Mutating a minibinder against a bacterial esterase/lipase

The target was an esterase/lipase superfamily enzyme from Pseudomonadota, possibly a single domain of it.

Target sequence: MAAKNSHDRTIVHGCSLGAFQAASLVFRHPHLFRKLVAFSGRYDLTMKVESFGDLFDGYYDDSVYFQTPTHFLPGLGADWRLDRLREINIVLTIGDADPFLDNNRYLSRLLGEKNIRHHLHVWDGRAHRAGAWRRMAPLYI

Starting binder: PPPKRPLLISFGPDGDLYLYNPDAPRGERLKVIRMAEEFPDPRQRKLIMAAVMAFILRFLPEADQ

A model of the two together, with the target as the first chain:
């Protein structure tokens, strides 16, 4: 319990591709973290949006499925992971002109359907830049 | 007494990993692992991420040293 309580104080953050990594990590190991802060994320690396293609080039197996939040959340049942996710402070940010806006709203809807409390903050413009992320960090981390 | 400040794991847009302990001495608070540069193979990066998770579970407060 001491080691778990120590790690329960840990915040995971990420930007862009890093936001996917942060979300994947927290959703797969919710017992290790207390807060997720994800800026400008794409929570499905297999999707194609504008110039962003499938990062797996069509490759797909259970490993990809279980690392991809928008793929495994719909099938997550009465599981200890779900109970833990409901205890985590989840903050998502996205620009209203960001090509991944709809994917962020989709993740938010999936979380809501599983009764996982979270906050989705929509910023003006693309907000997919280091300057915007520097302004977001003190607000949300 | 006030609770210890949270430990931060941050994934940058280029895949770099930042480990931040706000309670460490100034100048020792941040560790950076340039994951894509050090581990260009995506499979290797996945394995290293698993190792980082095991380390976080057991030794995250010592990562600032």
């Amino acid at each position: 319990m001491a080691a778990k309580n120590s790690h329960d104080r840990t915040i995971v953050h990420g930007c862009s591709l890093g936001a996917f990594q942060a979300a994947s990590l927290v959703f797969r190991h919710p017992h290790l973290f207390r807060k997720l802060v994800a800026f400008s994320g794409r929570y499905d690396l297999t999707m194609k949006v504008e110039s962003f293609g499938d990062l797996f080039d069509g490759y797909y197996d259970d490993s990809v499925y279980f690392q991809t939040p928008t793929h495994f959340l719909p099938g997550l049942g009465a599981d200890w992971r779900l109970d833990r996710l409901r205890e985590i402070n989840i903050v998502l940010t996205i620009g209203d002109a960001d090509p991944f806006l709809d994917n962020n709203r989709y993740l938010s809807r999936l979380l809501g359907e599983k009764n996982i409390r979270h906050h989705l903050h929509v910023w003006d413009g693309r907000a997919h830049r280091a300057g915007a992320w520097r302004r977001m960090a003190p607000l949300y981390i | 007494p006030p609770p210890k400040r949270p430990l931060l794991i941050s994934f940058g847009p280029d895949g770099d990993l930042y480990l931040y302990n706000p309670d460490a001495p100034r100048g020792e608070r941040l560790k950076v692992i340039r994951m894509a540069e050090e581990f260009p193979d995506p499979r290797q990066r996945k394995l290293i991420m698993a190792a980082v998770m095991a380390f976080i579970l057991r030794f995250l407060p010592e990562a600032d040293q």

All structures and effects on binding described here came from computation, not experiment.

1. With K46N/L57S, the modelled complex seemed about as tightly bound as before. Binder loop residue Lys46 had only grazed target Gln67, whereas Asn46 lay against target Leu17 and Leu55. In the binder's helix, Ser57 met target His29, while Leu60 took over Leu57's faint contact with target Leu32. The starting design remained the template.

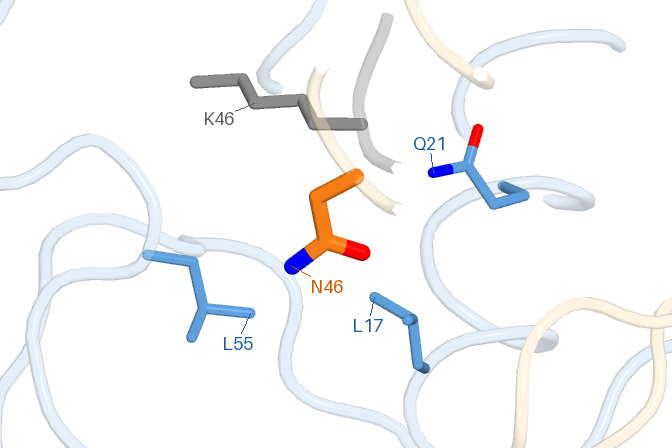
K46N near target Leu17, Gln21 and Leu55, with the old binder overlaid on the new pose (old side chain gray, new orange, target residues blue). These views use one predicted model apiece and draw its polar contacts as dashes; a bond that most other predictions lack is treated as absent in the text.

2. P13Y was predicted to leave the binder holding the target less tightly. Pro13, in a loop just past the binder's first strand, had rested against target Cys15 and Trp133. Tyrosine gave no reliable pose, perhaps because its large ring did not fit there.

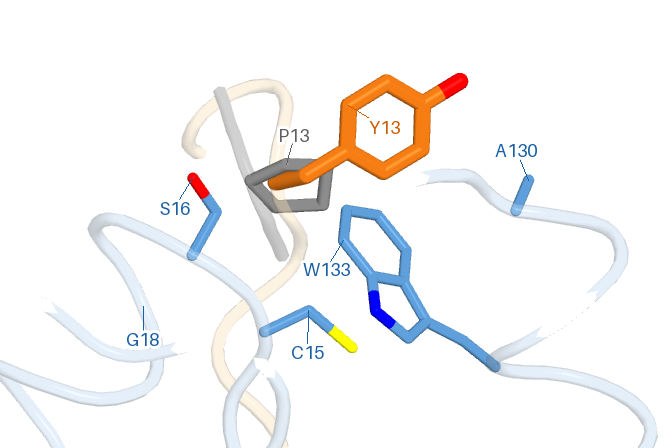
P13Y with target Cys15, Ser16, Gly18, Ala130 and Trp133.

3. Under P6D/E28R/R58E, predicted interaction with the target was essentially unaffected. Asp6, just before the binder's strand, kept proline's contact with target Ile11, touched target Arg9 and formed a salt bridge with target Arg34. Binder positions 28 and 58 had no stable target contact before or after. The added charge pairing brought no net gain, and the template stood.

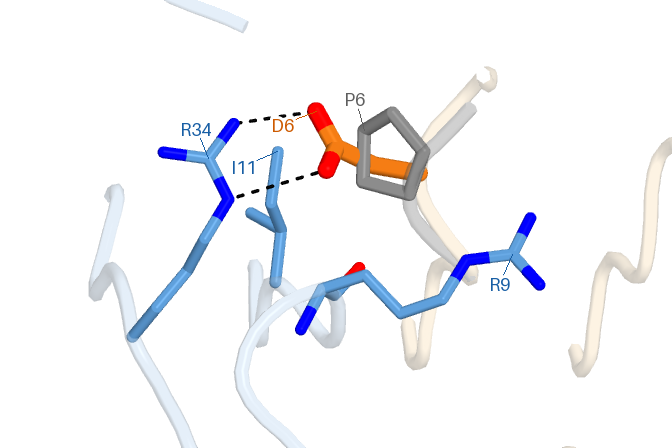
P6D with target Arg9, Ile11 and Arg34.

4. The prediction for K4R/G12D was poorer binding, with no dependable pose. Arginine preserved the positive charge that binder Lys4 had held near target Arg9. Aspartate added bulk and charge where binder Gly12 had skimmed target Cys15 and Gly18. Either mutation could have been responsible.

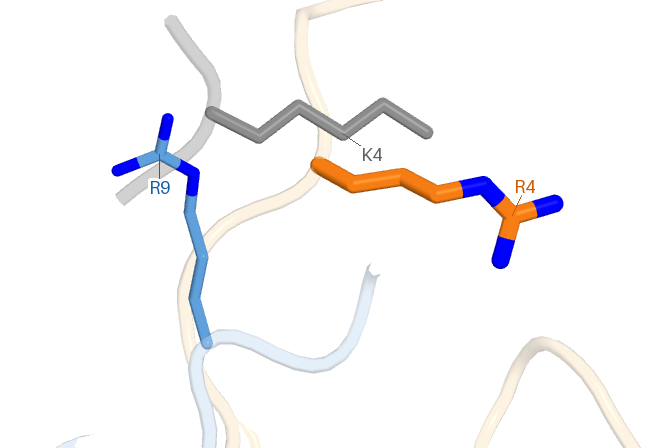
K4R beside target Arg9.

5. With K46P, the modelled complex seemed far more tightly bound. Lysine's marginal contact with target Gln67 gave way to a proline ring against target Phe56. Elsewhere, binder Gly12 gained a backbone hydrogen bond to target Gly18, and binder Ile9 and Met53 reached target Phe33 and His29, respectively. Proline may have stiffened the loop while offering a nonpolar surface to an aromatic neighbour. This candidate became the template.

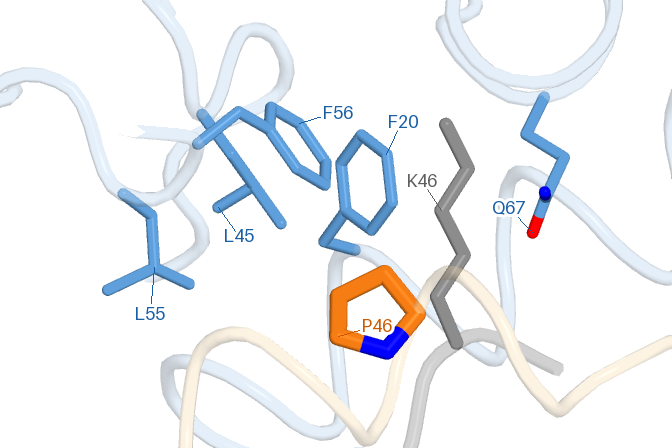
K46P with target Phe20, Leu45, Leu55, Phe56 and Gln67, the old binder overlaid on the new pose.

6. P6D alone was predicted to loosen binding greatly. Asp6 again added contact with target Arg9 and a salt bridge to target Arg34. However, binder Ile9 lost target Val12 and Phe33, and binder Met53 moved from target His29 to Gln21 and Ser24. The lost nonpolar contacts may have outweighed an exposed salt bridge in this template.

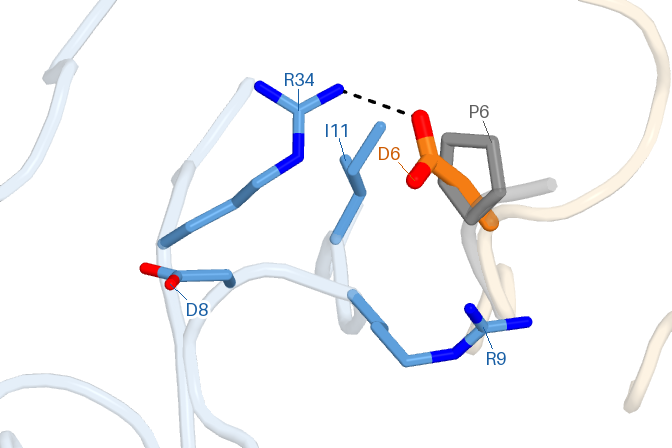
P6D with target Asp8, Arg9, Ile11 and Arg34.

7. Under P6G/M49H, the modelled interaction was disfavoured. Gly6 gave up proline's contact with target Ile11 and merely brushed target Arg9. In the binder's loop, Met49 had touched target Gln21, whereas His49 met target Leu25, Arg28 and His29 and hydrogen-bonded to Arg28. Binder Ile9 and Pro46 also lost target Phe33 and Phe56, respectively. The cost could not be assigned to either mutation.

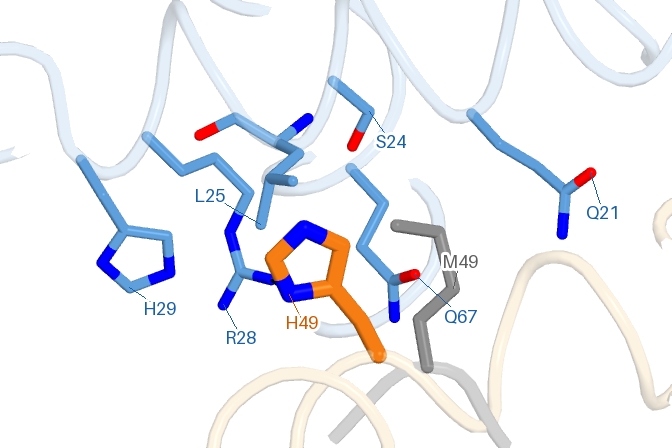
M49H with target Gln21, Ser24, Leu25, Arg28, His29 and Gln67.

8. For P13G/F55Q/P61E, the computed result was much improved binding. Gly13 only grazed target Cys15 and Trp133, where proline had leaned on Trp133. Binder helix positions 55 and 61 became polar but still made no lasting target contact. Binder Leu7 gained target Ser6 and binder Leu57 gained target Leu32, yet several contacts acquired in candidate 5 disappeared. The contacts did not explain so large a gain. All three mutations entered the template.

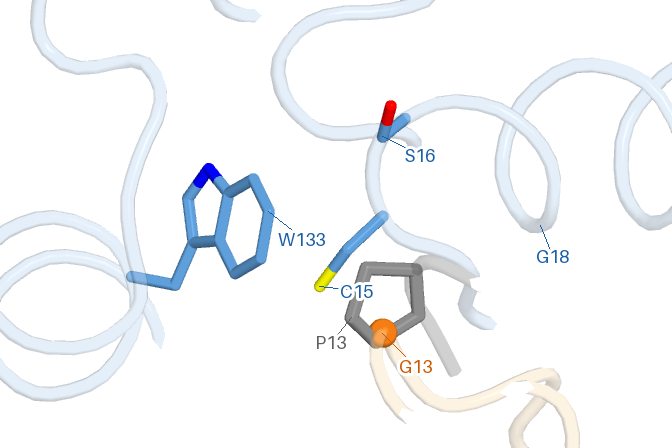
P13G with target Cys15, Ser16, Gly18 and Trp133.

9. With P6T/R45F/I56V, the predicted complex seemed about as tightly bound. Thr6 preserved the contact with target Ile11. Binder position 45 exchanged a backbone hydrogen bond to target Gln21 for a phenylalanine contact with target Phe20, and the shorter Val56 touched target Phe33 instead of Leu25. These exchanges apparently balanced, and none was retained.

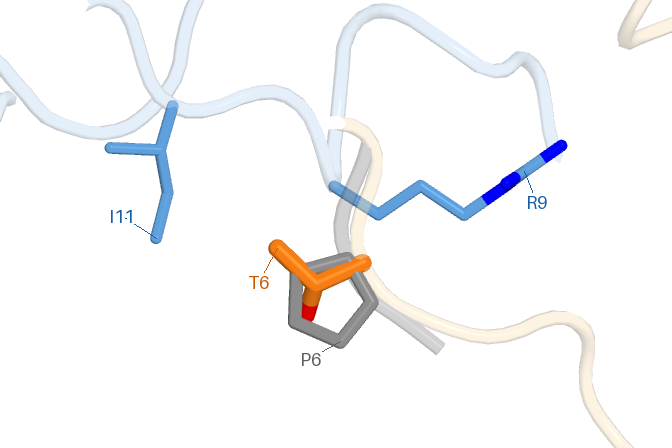
P6T with target Arg9 and Ile11.

10. S10D was expected to leave the binder far more weakly attached. Ser10, in the binder's strand, had hydrogen-bonded to target His13. Aspartate still touched that histidine but lost the bond, and the pose shifted, separating binder Pro6 from target Ile11. A small neutral hydroxyl probably suited this site better than a carboxylate, which is costly to strip of water.

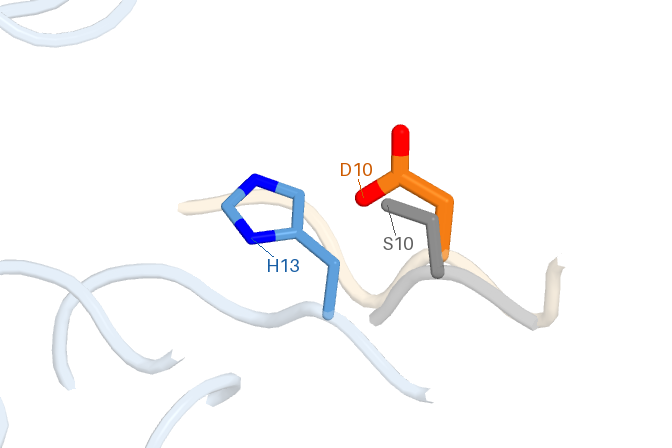
S10D beside target His13.

11. Under P6R/L47R, the computed interaction was strongly disfavoured. Arg6 still touched target Ile11 but brought positive charge close to target Arg34. Binder Leu47 had lain against target Phe56, whereas Arg47 found no steady partner, and the pose moved. Charge repulsion and the loss of a hydrophobic anchor were both plausible causes.

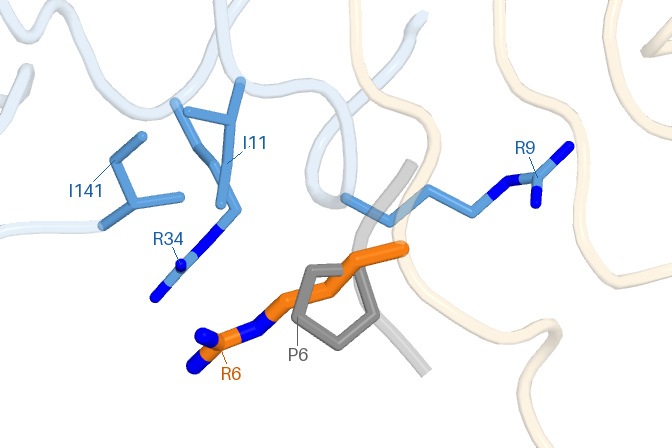
P6R with target Arg9, Ile11, Arg34 and Ile141.

12. The prediction for P6D/L7R/R45A was much poorer binding. Asp6 formed its salt bridge with target Arg34. Arg7 kept leucine's backbone hydrogen bonds to target Arg9 and Ile11, but lost target Ser6 and placed a like charge beside Arg9. Ala45 traded a backbone bond to target Gln21 for contact with target Phe56, while binder Arg43, Pro46 and Leu47 lost nonpolar partners. Both the strand and the loop may have suffered.

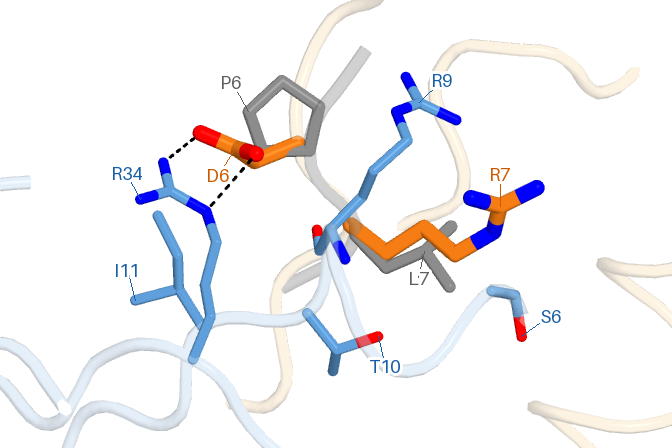
L7R and P6D with target Ser6, Arg9, Thr10, Ile11 and Arg34.

13. With P6D alone, the modelled complex seemed about as tightly bound as the template. Asp6 retained target Ile11 and added target Arg9 and Arg34, while binder Leu57 lost target Leu32. Unlike in candidate 6, binder Ile9 kept its contacts, suggesting that the effect of this mutation depended on the surrounding design. Pro6 stayed.

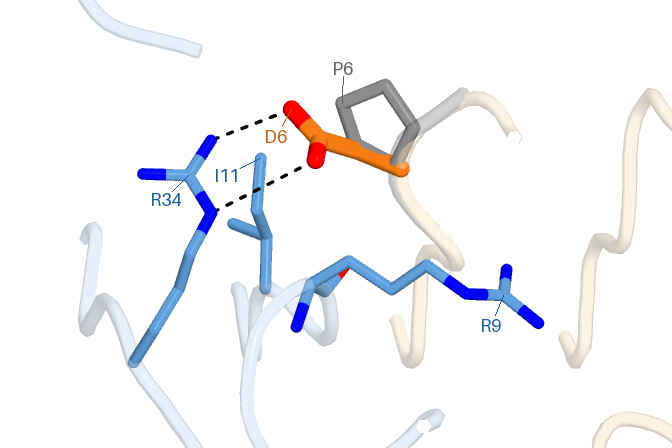
P6D with target Arg9, Ile11 and Arg34.

14. L7P/L8V was predicted to weaken binding. Proline has no amide hydrogen to donate, and binder Pro7 lost the backbone bond to target Arg9 while keeping the one to target Ile11. Val8 touched that isoleucine as leucine had, but binder Ile9 lost target Val12. Frayed strand pairing was a likely cause, although the mutations were not tested separately.

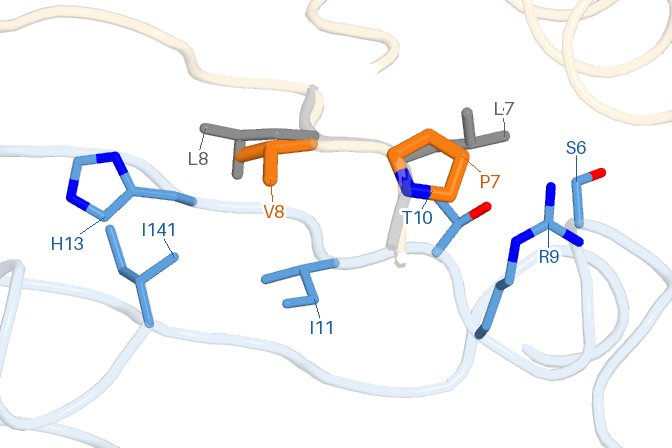
L7P and L8V with target Ser6, Arg9, Thr10, Ile11, His13 and Ile141.

15. Under F11H, the modelled interaction was heavily disfavoured. Binder Phe11 had nestled among target Val12, Gly18, Gln21, Ala22 and Leu25, with backbone bonds to target His13 and Cys15. Histidine retained only Gly18, the pose shifted, and binder Arg43, Pro46 and Leu47 lost contacts too. The smaller, polar ring seemed unable to anchor the strand in this mostly nonpolar pocket.

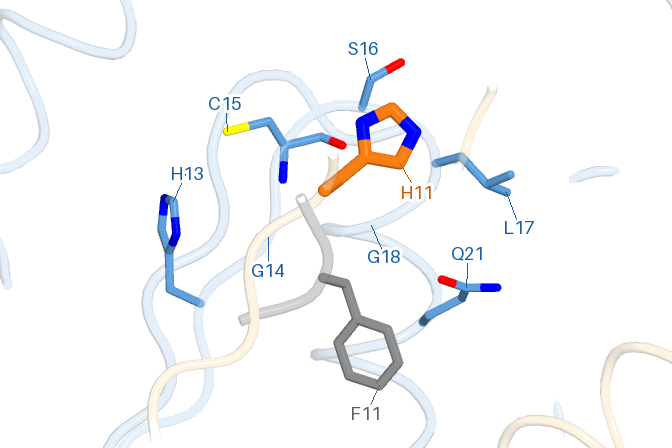
F11H with target His13, Gly14, Cys15, Ser16, Leu17, Gly18 and Gln21.

16. For R43A/P46Y, computed binding was essentially unchanged. Ala43 touched target Phe56, where arginine had touched target Leu55. Tyr46 exchanged proline's partners, target Phe20 and Leu45, for target Leu17, Gln21 and Leu55, with a backbone bond to Gln21. The loop apparently had more than one way to cover this patch, and the template was kept.

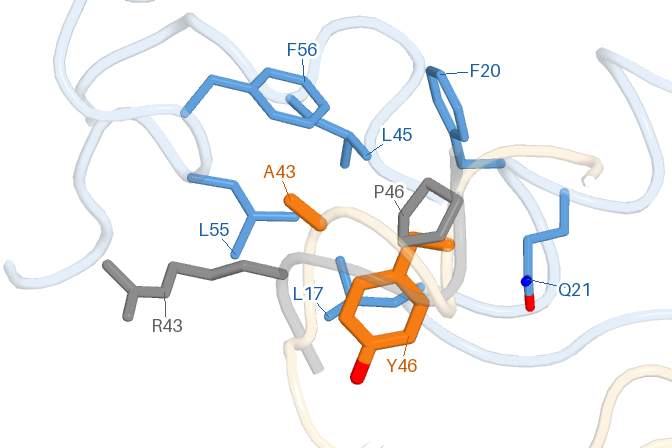
P46Y and R43A with target Leu17, Phe20, Gln21, Leu45, Leu55 and Phe56.

17. With F39N/M49S, the predicted complex seemed more tightly bound. Binder loop position 39 had no stable target contact in either form, and Ser49 gave up methionine's contact with target Leu25. Binder Arg43 moved from target Leu55 to Tyr59, to which binder Gln44 now hydrogen-bonded. The gain may therefore have come indirectly, through a rearranged loop. Both mutations joined the template.

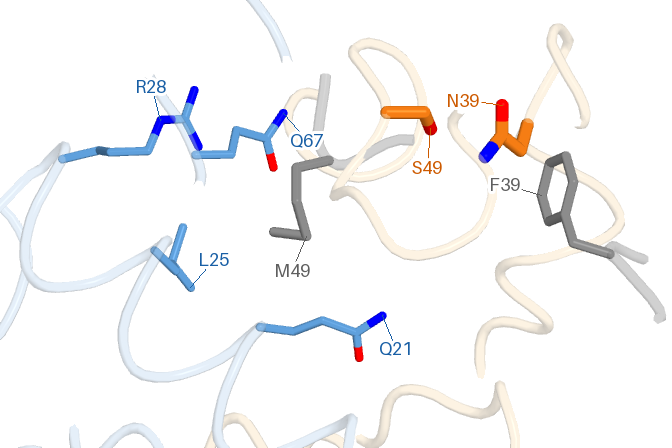
M49S and F39N with target Gln21, Leu25, Arg28 and Gln67.

18. P6D was predicted to leave the binder holding the target about as tightly. Aspartate kept proline's contact with target Ile11, touched target Arg9 and paired with target Arg34, again without net benefit. Pro6 was retained.

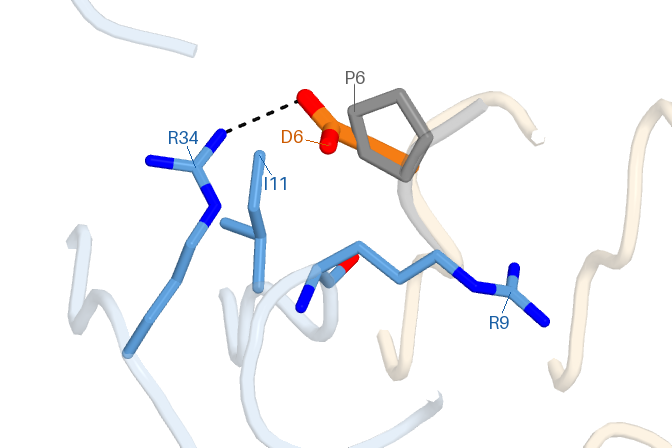
P6D with target Arg9, Ile11 and Arg34.

The best design was candidate 17, carrying P13G/F39N/K46P/M49S/F55Q/P61E. It had a confidently modelled interface and was predicted to bind far better than the starting design.

Final binder: PPPKRPLLISFGGDGDLYLYNPDAPRGERLKVIRMAEENPDPRQRPLISAAVMAQILRFLEEADQ

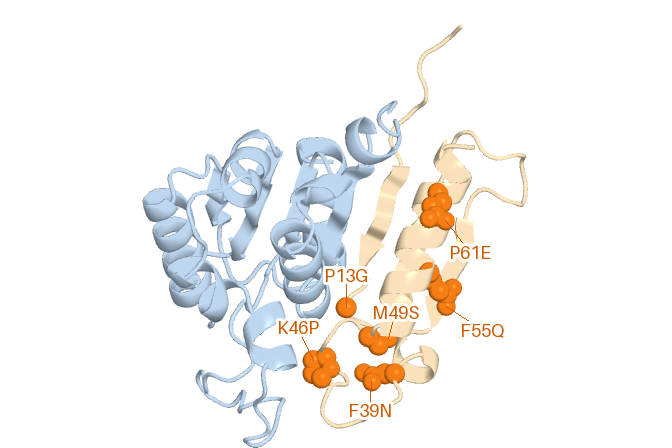
The final complex, with the target pale blue, the binder pale orange and the side chains that differ from the start as orange spheres.

The predictions favoured a binder strand, residues 7 to 11, paired through its backbone with target Arg9, Ile11, His13 and Cys15. Along it, they favoured leucine at 7, a small hydroxyl at 10 for target His13, and a large nonpolar ring at 11 for the pocket around target Val12, Ala22 and Leu25. In the binder's loop, Pro46 and Leu47 covered the hydrophobic patch around target Phe56, while polar Gln44 hydrogen-bonded to target Tyr59 and Ser63. Nonpolar binder residues Ile48, Met53, Ile56 and Leu60 covered target Leu25 and Leu32. Glycine at 13 and polar residues at 39, 49, 55 and 61 accompanied predicted gains, though only in combinations.

The predictions argued against aspartate at binder position 10, histidine at 11 and tyrosine at 13. Less certainly, they disfavoured proline at 7, aspartate at 12, and arginine at 6, 7 or 47. A salt bridge from position 6 to target Arg34 formed readily but never improved predicted binding, so preserving the strand pairing and hydrophobic anchors appeared to matter more.